Reading an antibody interface on a lipoprotein

A lone valine sits in a short turn between two strands of the target, a lipoprotein, flanked by the much smaller alanine and glycine. The binder is an antibody Fv modelled over this turn and the neighbouring strands and loops.

Target sequence: MRPFLLAALAALALAGCQKSTETAITRTTANGVDTLYSKRTVVDGVARFECMASRSGQCHYLLLDPACRPDAACAKAPIRSFALAVGTTQEFRDLPKGFAQCVSEDRKEQCHRE

Starting antibody: VH: QVQLVQSGAEVKKPGSSVKVSCKASGGTFRYYYDSWVRQAPGQGLEWMGWIYPPFGTTHYAQKFQGRVTITADESTSTAYMELSSLRSEDTAVYYCARLQRNGMYWGQGTLVTVSS VL: DIQMTQSPSSLSASVGDRVTITCRASQGILSVLNWYQQKPGKAPKLLIYDASSLKSGVPSRFSGSGSGTDFTLTISSLQPEDFATYYCQQLDDKSFTFGQGTKVEIK

Modelled complex:
Amino acid sequence: MRPFLLAALAALALAGCQKSTETAITRTTANGVDTLYSKRTVVDGVARFECMASRSGQCHYLLLDPACRPDAACAKAPIRSFALAVGTTQEFRDLPKGFAQCVSEDRKEQCHRE
Amino acid sequence: QVQLVQSGAEVKKPGSSVKVSCKASGGTFRYYYDSWVRQAPGQGLEWMGWIYPPFGTTHYAQKFQGRVTITADESTSTAYMELSSLRSEDTAVYYCARLQRNGMYWGQGTLVTVSS
Amino acid sequence: DIQMTQSPSSLSASVGDRVTITCRASQGILSVLNWYQQKPGKAPKLLIYDASSLKSGVPSRFSGSGSGTDFTLTISSLQPEDFATYYCQQLDDKSFTFGQGTKVEIK
Repeated sequence: MRPFLLAALAALALAGCQKSTETAITRTTANGVDTLYSKRTVVDGVARFECMASRSGQCHYLLLDPACRPDAACAKAPIRSFALAVGTTQEFRDLPKGFAQCVSEDRKEQCHRE
Repeated sequence: QVQLVQSGAEVKKPGSSVKVSCKASGGTFRYYYDSWVRQAPGQGLEWMGWIYPPFGTTHYAQKFQGRVTITADESTSTAYMELSSLRSEDTAVYYCARLQRNGMYWGQGTLVTVSS
Repeated sequence: DIQMTQSPSSLSASVGDRVTITCRASQGILSVLNWYQQKPGKAPKLLIYDASSLKSGVPSRFSGSGSGTDFTLTISSLQPEDFATYYCQQLDDKSFTFGQGTKVEIK
């Protein structure tokens, strides 16, 4: 067995084990209590959303095309709209790299304020 | 892990009310739901409602709307479920169940028997 | 409220069999779905959360899969202690509804 083939397999295994990890936290607090608390982790293209607190009992999500900014109007429709009960999680494997988001206590049609 | 201990069995007459308690201890977490779930003899699990104690918000199954009240006292780590206008078909084991951090933790159940 | 329909209502199987229980939601849901085991006279026990995540301490012969409307609990090699009733529960909306249950009997 050639050393080059073993090194190539090891390099591919290391590349497959190297993780691209992004973490985003949305947290708002009033009177010492979290009114909204959500954590998103993206590891190797798998986005995991965790709702840890919300005044409504749900975290509401809008996921946006990478070309959109959450603080501005965008011609493109949200790629996903969903809610999570506090204490639950959801994974998605099909989101475009660099997607934007907003998280809110209640369902919204858009991230930006009008 | 969090442990939930419920109040003891009760025998009630039709038309009366019952209030079941559920005390949490151990691995508690600040943000959680306490659900109440009942099971009539030989039947499946039936979700009745929940409370989200940090804000005192509640949500009830439509079937129980108007008859069930779920409350919590965070200072004693205790949730309560009160069911009014009892009927014989309310005879069941009543469970509390806590949702916290992807876990669902159950009390031991409380048998409520409604008979004339 | 989202209704959950389990199938079959009951089944009999031999030790070592692969057992599959399905749960169908009345509308598309996220994968926020739990599976429980309940033995007679006992409280339910969480097996699977988030459709496919195995709860710590649960044997690896239990697995969950599915998304949208169709979810599956699988026991890869049925054991005598797996005699129980199994329930799914959705947590996708505010009403945390259960399926009607599947009774598994060991022959």

All structures here are predicted, and every binding outcome is computed from them rather than measured. Antibody residues are marked HC (heavy chain) or LC (light chain), and unmarked residues belong to the target. Numbering is sequential along each chain.

At the start, HC Y33 and HC Y52 rest against that valine, V86. HC Y31 and HC F55 cover the region around D34, while the light chain lies along the strands on either side of the turn. Each mutant is made from the best design so far, called the parent sequence, and compared with it.

Which direction does predicted affinity move with HC Y52W + LC L91H?

Result: Sharply downward, so the parent sequence stays. HC Y52, in CDR-H2, hydrogen-bonds to the S54 backbone and fits against S54, G57 and V86, while LC L91, in CDR-L3, rests on T88. The mutant cannot be placed reliably, so its contacts are unknown. A bulkier ring at the first site or a more polar side chain at the second could be responsible.

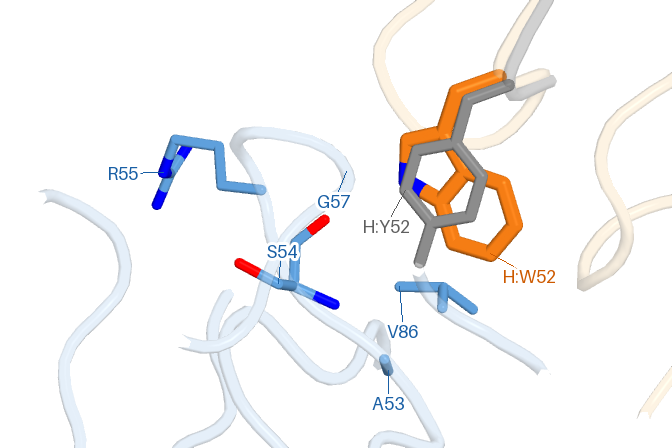
HC Y52W is overlaid on the parent pose near S54, G57 and V86, with the old side chain gray, the new one orange and target residues blue. Each close-up shows one of several predicted models, with close polar atoms joined by dashes; the text goes by what most predictions agree on, which may be fewer bonds.

Is modelled binding gained or reduced with HC L99Y + LC V32L + LC L91H?

Result: Greatly reduced, and the mutant is dropped. In the parent, HC L99 in CDR-H3 grazes V86, G87 and T88, and both light-chain residues lie against T88. No dependable pose emerges for the mutant. Crowding around T88 is plausible, though LC L91H, shared with the previous mutant, may be harmful by itself.

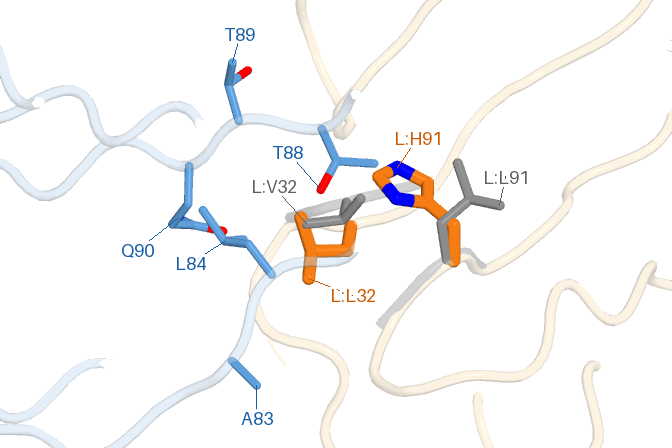
LC V32L + LC L91H are overlaid on the parent pose beside L84, T88 and Q90.

Relative to the parent sequence, is HC F29S + HC N102G predicted to bind more tightly or more loosely?

Result: Neither; the two are about level, and the parent stays. HC position 29 makes no lasting contact with either side chain. Glycine at HC 102 loses the backbone hydrogen bond to G87. Elsewhere, HC R101 gains a salt bridge with E50 and contact with M52, while packing on T35, Q58 and A85 is lost. These changes may offset one another.

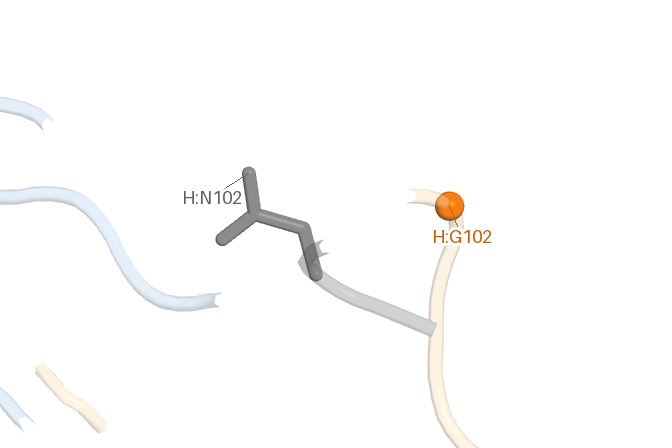
HC N102G is shown with the parent laid onto the new pose and no target residue near enough to draw.

How is HC Y33L + HC R101I + HC N102S expected to alter recognition of the target?

Result: Recognition improves greatly, and this mutant becomes the parent sequence. HC L33, in CDR-H1, keeps the tyrosine's contact with V86 but gives up A85 and G57, including a hydrogen bond. HC I101 settles against G87, which the arginine only brushed, and HC S102 loses the backbone bond to that glycine. In CDR-H2, HC W50 now meets G57 and HC T57 bonds to the R55 backbone. Compact hydrophobic side chains may seat the turn better, but no single replacement can be credited.

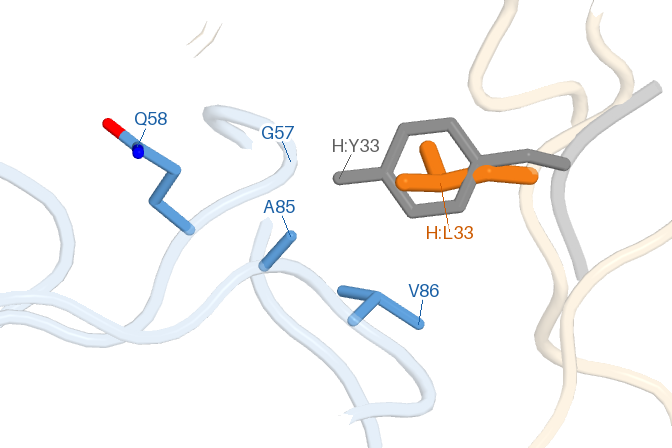
HC Y33L is shown with G57, Q58, A85 and V86.

Which way does computed affinity move with LC L30R + LC D92E?

Result: Steeply downward, so neither replacement is kept. LC L30, in CDR-L1, lies across F82, Q90 and F92. Arginine retains only F82 of these and adds a bond to the A83 backbone. LC position 92 goes from a glancing contact to a backbone hydrogen bond with Q58, while LC V32 loses T88 and LC D50 its bond to T89. The new polar contacts apparently cannot make up for the disrupted fit along these strands.

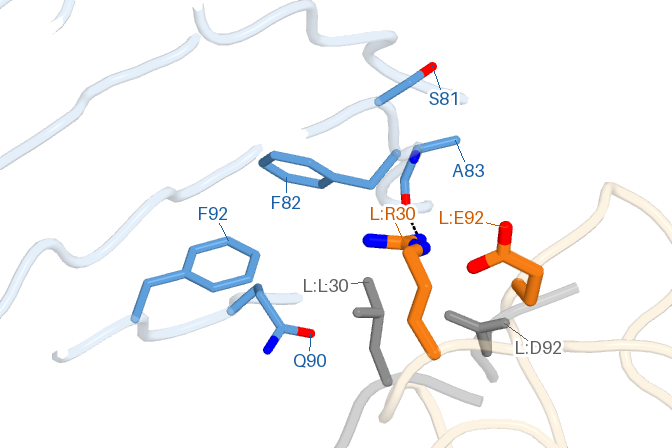
LC L30R + LC D92E are shown with F82, A83, Q90 and F92.

Is predicted binding gained or reduced with HC Y52E + LC L91D?

Result: Reduced by a wide margin, and the parent stands. HC Y52 had contacted S54, R55, G57 and V86, and LC L91 had covered T88. The mutant has no trustworthy pose to inspect. One likely cost is burying carboxylates, which prefer water, against largely uncharged surfaces.

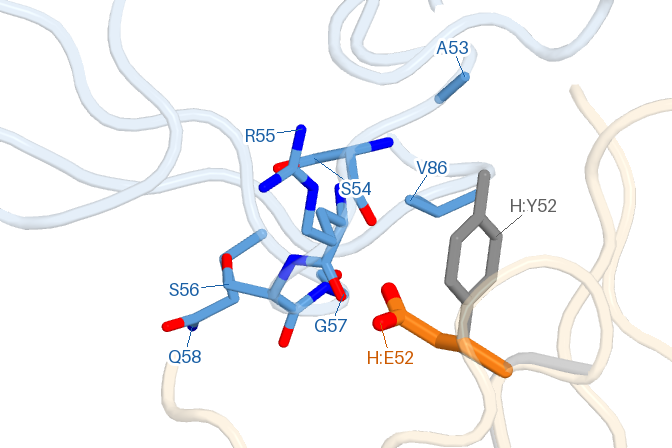
HC Y52E is overlaid on the parent pose near S54, R55, G57 and V86.

Is LC D50H + LC F96W modelled as a tighter or a looser binder than the parent sequence?

Result: Much looser, and it is set aside. In CDR-L2, histidine keeps the aspartate's hydrogen bond to T89 and adds packing and a bond to its backbone. In CDR-L3, tryptophan touches A85 as phenylalanine did. These local contacts do not explain the decline. However, HC L99 loses G87 and LC L91 loses T88, suggesting that the larger rings disturb their neighbours.

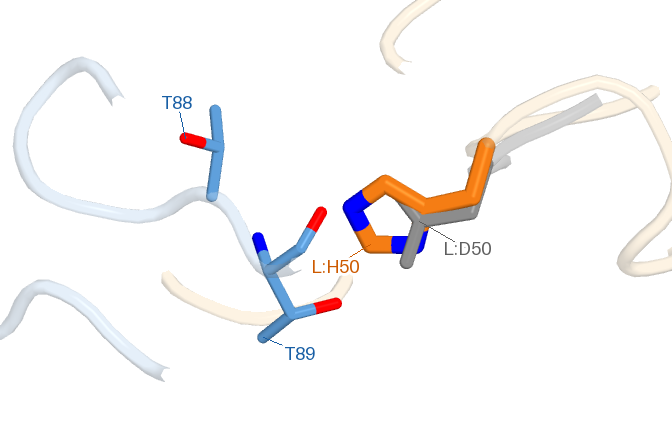
LC D50H is shown beside T88 and T89.

How does HC Y52F + HC S102N change predicted recognition?

Result: It improves, and both replacements enter the parent sequence. Without the hydroxyl, HC F52 makes no bond to the S54 backbone. Its ring leaves R55 and G57, keeps S54 and V86, and reaches A53. HC F55 also gains contact with D34. The restored HC N102 only skims R48 and G87. A nonpolar ring may suit the surface between A53 and V86, although the two replacements are not tested separately.

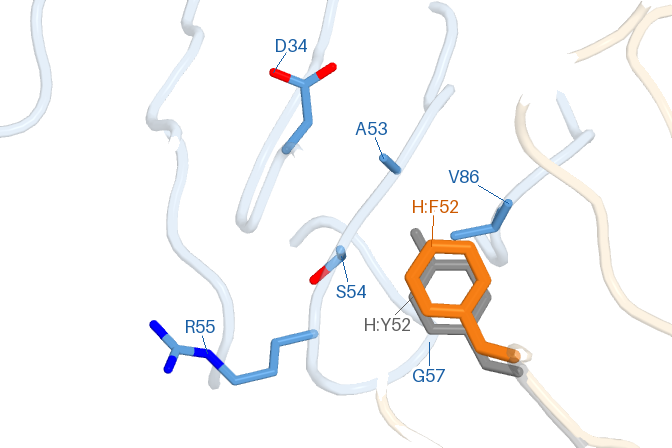
HC Y52F is shown with D34, A53, S54 and V86.

Where does expected affinity go with HC Y31H + HC P54I + HC F55D?

Result: Far downward, leaving the parent in place. HC F55 had spanned V33, D34, T35 and R55, whereas aspartate touches only V33. HC H31 keeps a bond to the D34 side chain and adds Y37 and M52, but loses the bond to the D34 backbone. HC I54 presses more closely on V33 than proline did. The pose shifts, and bonds to the G32 and R55 backbones disappear. Trading a broad ring for a negative charge near D34 may contribute.

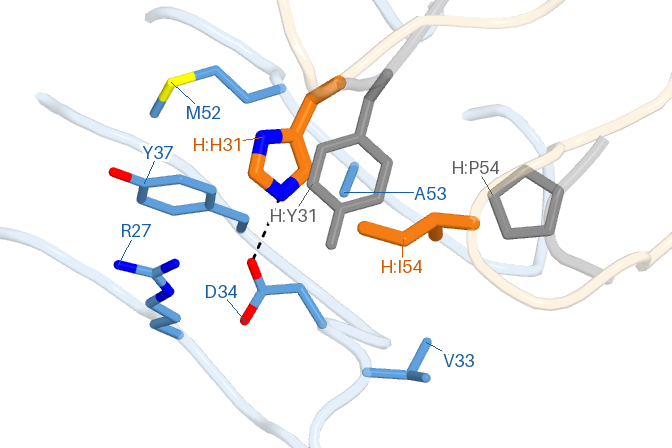
HC Y31H + HC P54I are shown with V33, D34, Y37 and M52.

Is computed binding gained or reduced with HC W50Q + HC I101Q + LC V32Q?

Result: Neither; it is about unchanged, and the parent is retained. HC Q50 loses the tryptophan's contact with G57, and HC Q101 merely brushes G87 where isoleucine covered M52, G87 and T89. LC Q32 exchanges valine's packing on T88 for contact with L84 and hydrogen bonds to T88, Q90 and the T89 backbone. HC N102 also bonds to G87 and T89. This polar network may compensate for the lost packing.

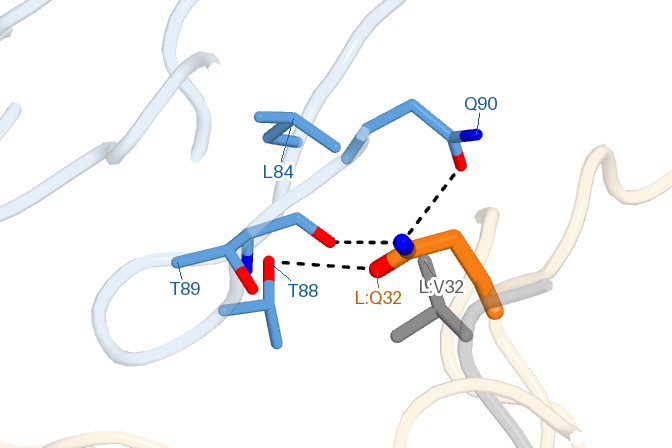
LC V32Q is shown with L84, T88, T89 and Q90.

Compared with the parent sequence, is HC Y31V + HC L33H + HC F52G predicted to be tighter or looser?

Result: Far looser, and it is discarded. In the parent, HC Y31 bonds to D34, and HC L33 and HC F52 both meet V86. The mutant's placement is too uncertain to give contacts. Removing two aromatic rings while putting a polar one near V86 probably strips away much of the heavy chain's fit.

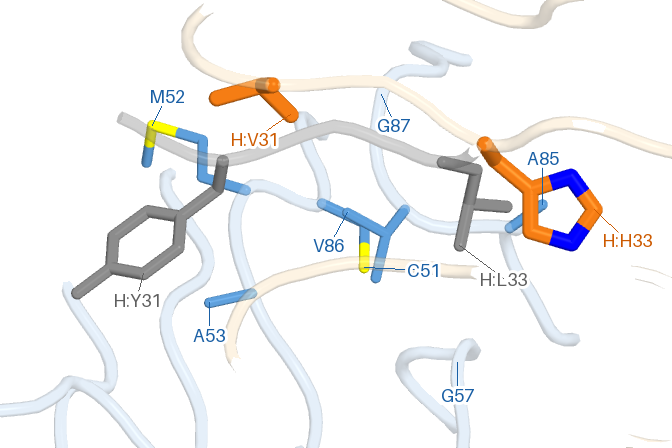
HC Y31V + HC L33H are shown with M52, A53, G57 and V86.

What does HC R30L + LC L91N do to modelled recognition?

Result: It worsens, so the parent stays. Leucine at HC 30 loses the arginine's hydrogen bond to the G32 backbone and finds no stable contact. LC N91 only grazes A85 and T88, where leucine sat firmly on T88. Either loss could matter, and a new contact between HC I101 and E50 is apparently not enough to compensate.

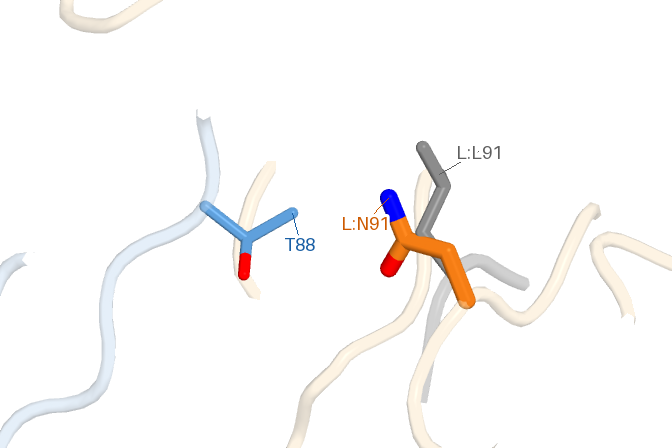
LC L91N is shown next to T88.

Which direction does predicted affinity take with HC N102Y + LC D93Y?

Result: It stays roughly put, and neither replacement is carried forward. Unlike the lightly engaged asparagine, HC Y102 hydrogen-bonds to R48 and E50 and lies against both and T89. LC D50 also gains a salt bridge with R48, while LC position 93 just skims Q58 before and after. The added contacts do not explain the level outcome, though pulling charged groups out of water may cancel their benefit.

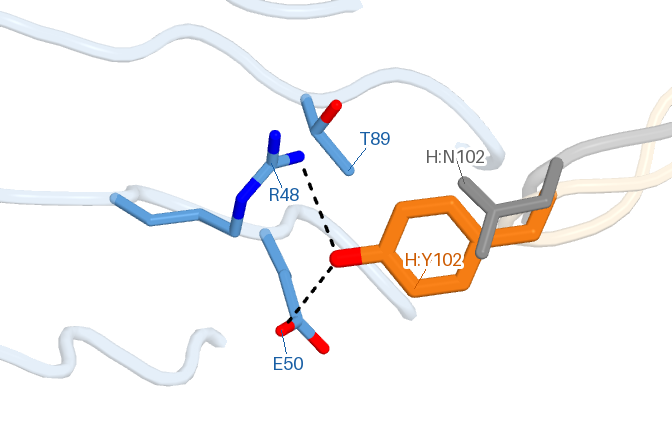
HC N102Y is shown with R48, E50 and T89.

Is binding expected to be gained or reduced with HC Y31N + HC I101N + LC D93H?

Result: Reduced, and the parent remains. HC N31 touches M52 but loses the tyrosine's bonds to D34 and its packing on D34 and A53. HC N101 only brushes E50 and G87, giving up isoleucine's hold on M52, G87 and T89. LC H93 loses a marginal contact with Q58. The heavy-chain losses seem the likelier cause, despite new bonds from HC N102 to the target backbone.

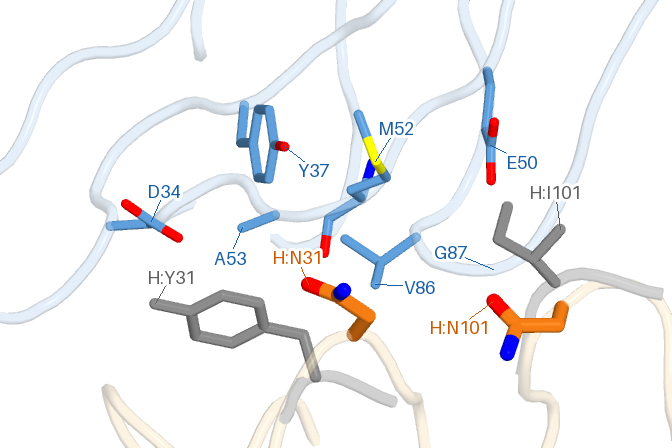
HC Y31N + HC I101N are shown with D34, E50, M52, A53 and G87.

Does HC F55M + LC F96T give a tighter or a looser predicted binder than the parent sequence?

Result: Much looser, and it is not kept. Methionine at HC 55 holds on to R55 but leaves V33, D34 and T35, and the short LC T96 no longer reaches A85. HC R30 and HC Y31 lose their bonds to the target backbone, although HC Y31 finds R27, Y37 and M52. Either phenylalanine may help hold the antibody in position.

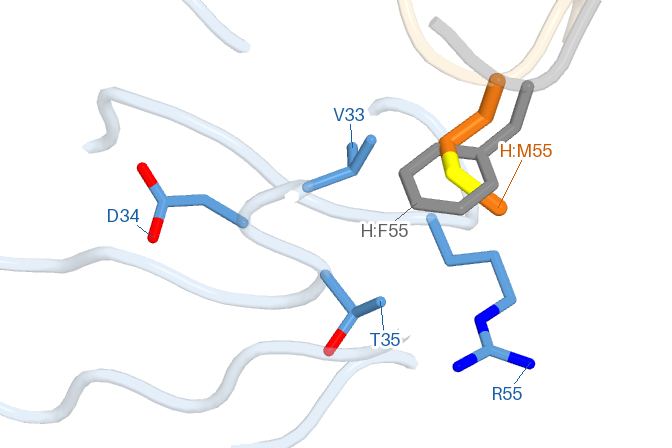
HC F55M is shown with V33, D34, T35 and R55.

The best design overall carries HC Y33L + HC Y52F + HC R101I, with HC position 102 back at its original asparagine. It is predicted to bind far better than the starting antibody, and its interface is modelled with confidence.

Final antibody: VH: QVQLVQSGAEVKKPGSSVKVSCKASGGTFRYYLDSWVRQAPGQGLEWMGWIFPPFGTTHYAQKFQGRVTITADESTSTAYMELSSLRSEDTAVYYCARLQINGMYWGQGTLVTVSS VL: DIQMTQSPSSLSASVGDRVTITCRASQGILSVLNWYQQKPGKAPKLLIYDASSLKSGVPSRFSGSGSGTDFTLTISSLQPEDFATYYCQQLDDKSFTFGQGTKVEIK

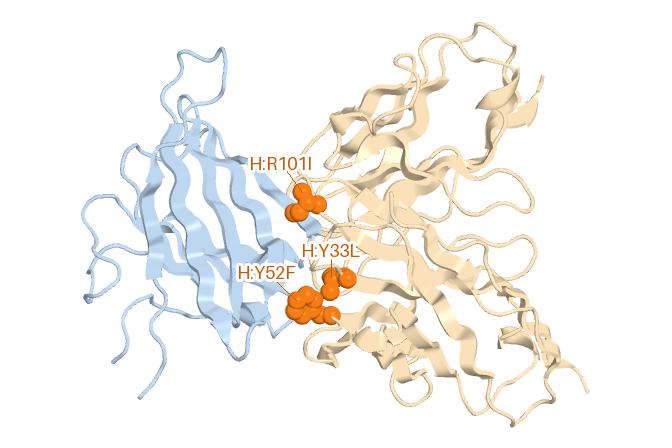
The final complex is shown with the target pale blue, the antibody pale orange and the side chains that differ from the start as orange spheres.

The predictions favor a closely fitted hydrophobic surface around the target's V86 turn: leucine at HC 33 and phenylalanine at HC 52 against V86, isoleucine at HC 101 over G87, phenylalanine at LC 96 on A85 and leucine at LC 91 on T88. On the flanks, they favor HC R30 and HC Y31 bonding to G32 and D34, an aromatic HC F55 across V33 to T35, and a nonpolar LC L30 against F82 and F92. HC 102 accepts varied side chains, and glutamines at HC 50, HC 101 and LC 32 are tolerated together.

Because every mutant combines replacements, these preferences are inferences. The predictions argue against acidic residues at HC 52 or HC 55, arginine at LC 30, polar residues at LC 91, smaller side chains at HC 31 and larger rings around the turn. Extra hydrogen bonds do not reliably raise predicted affinity, and keeping the packing intact appears to matter more.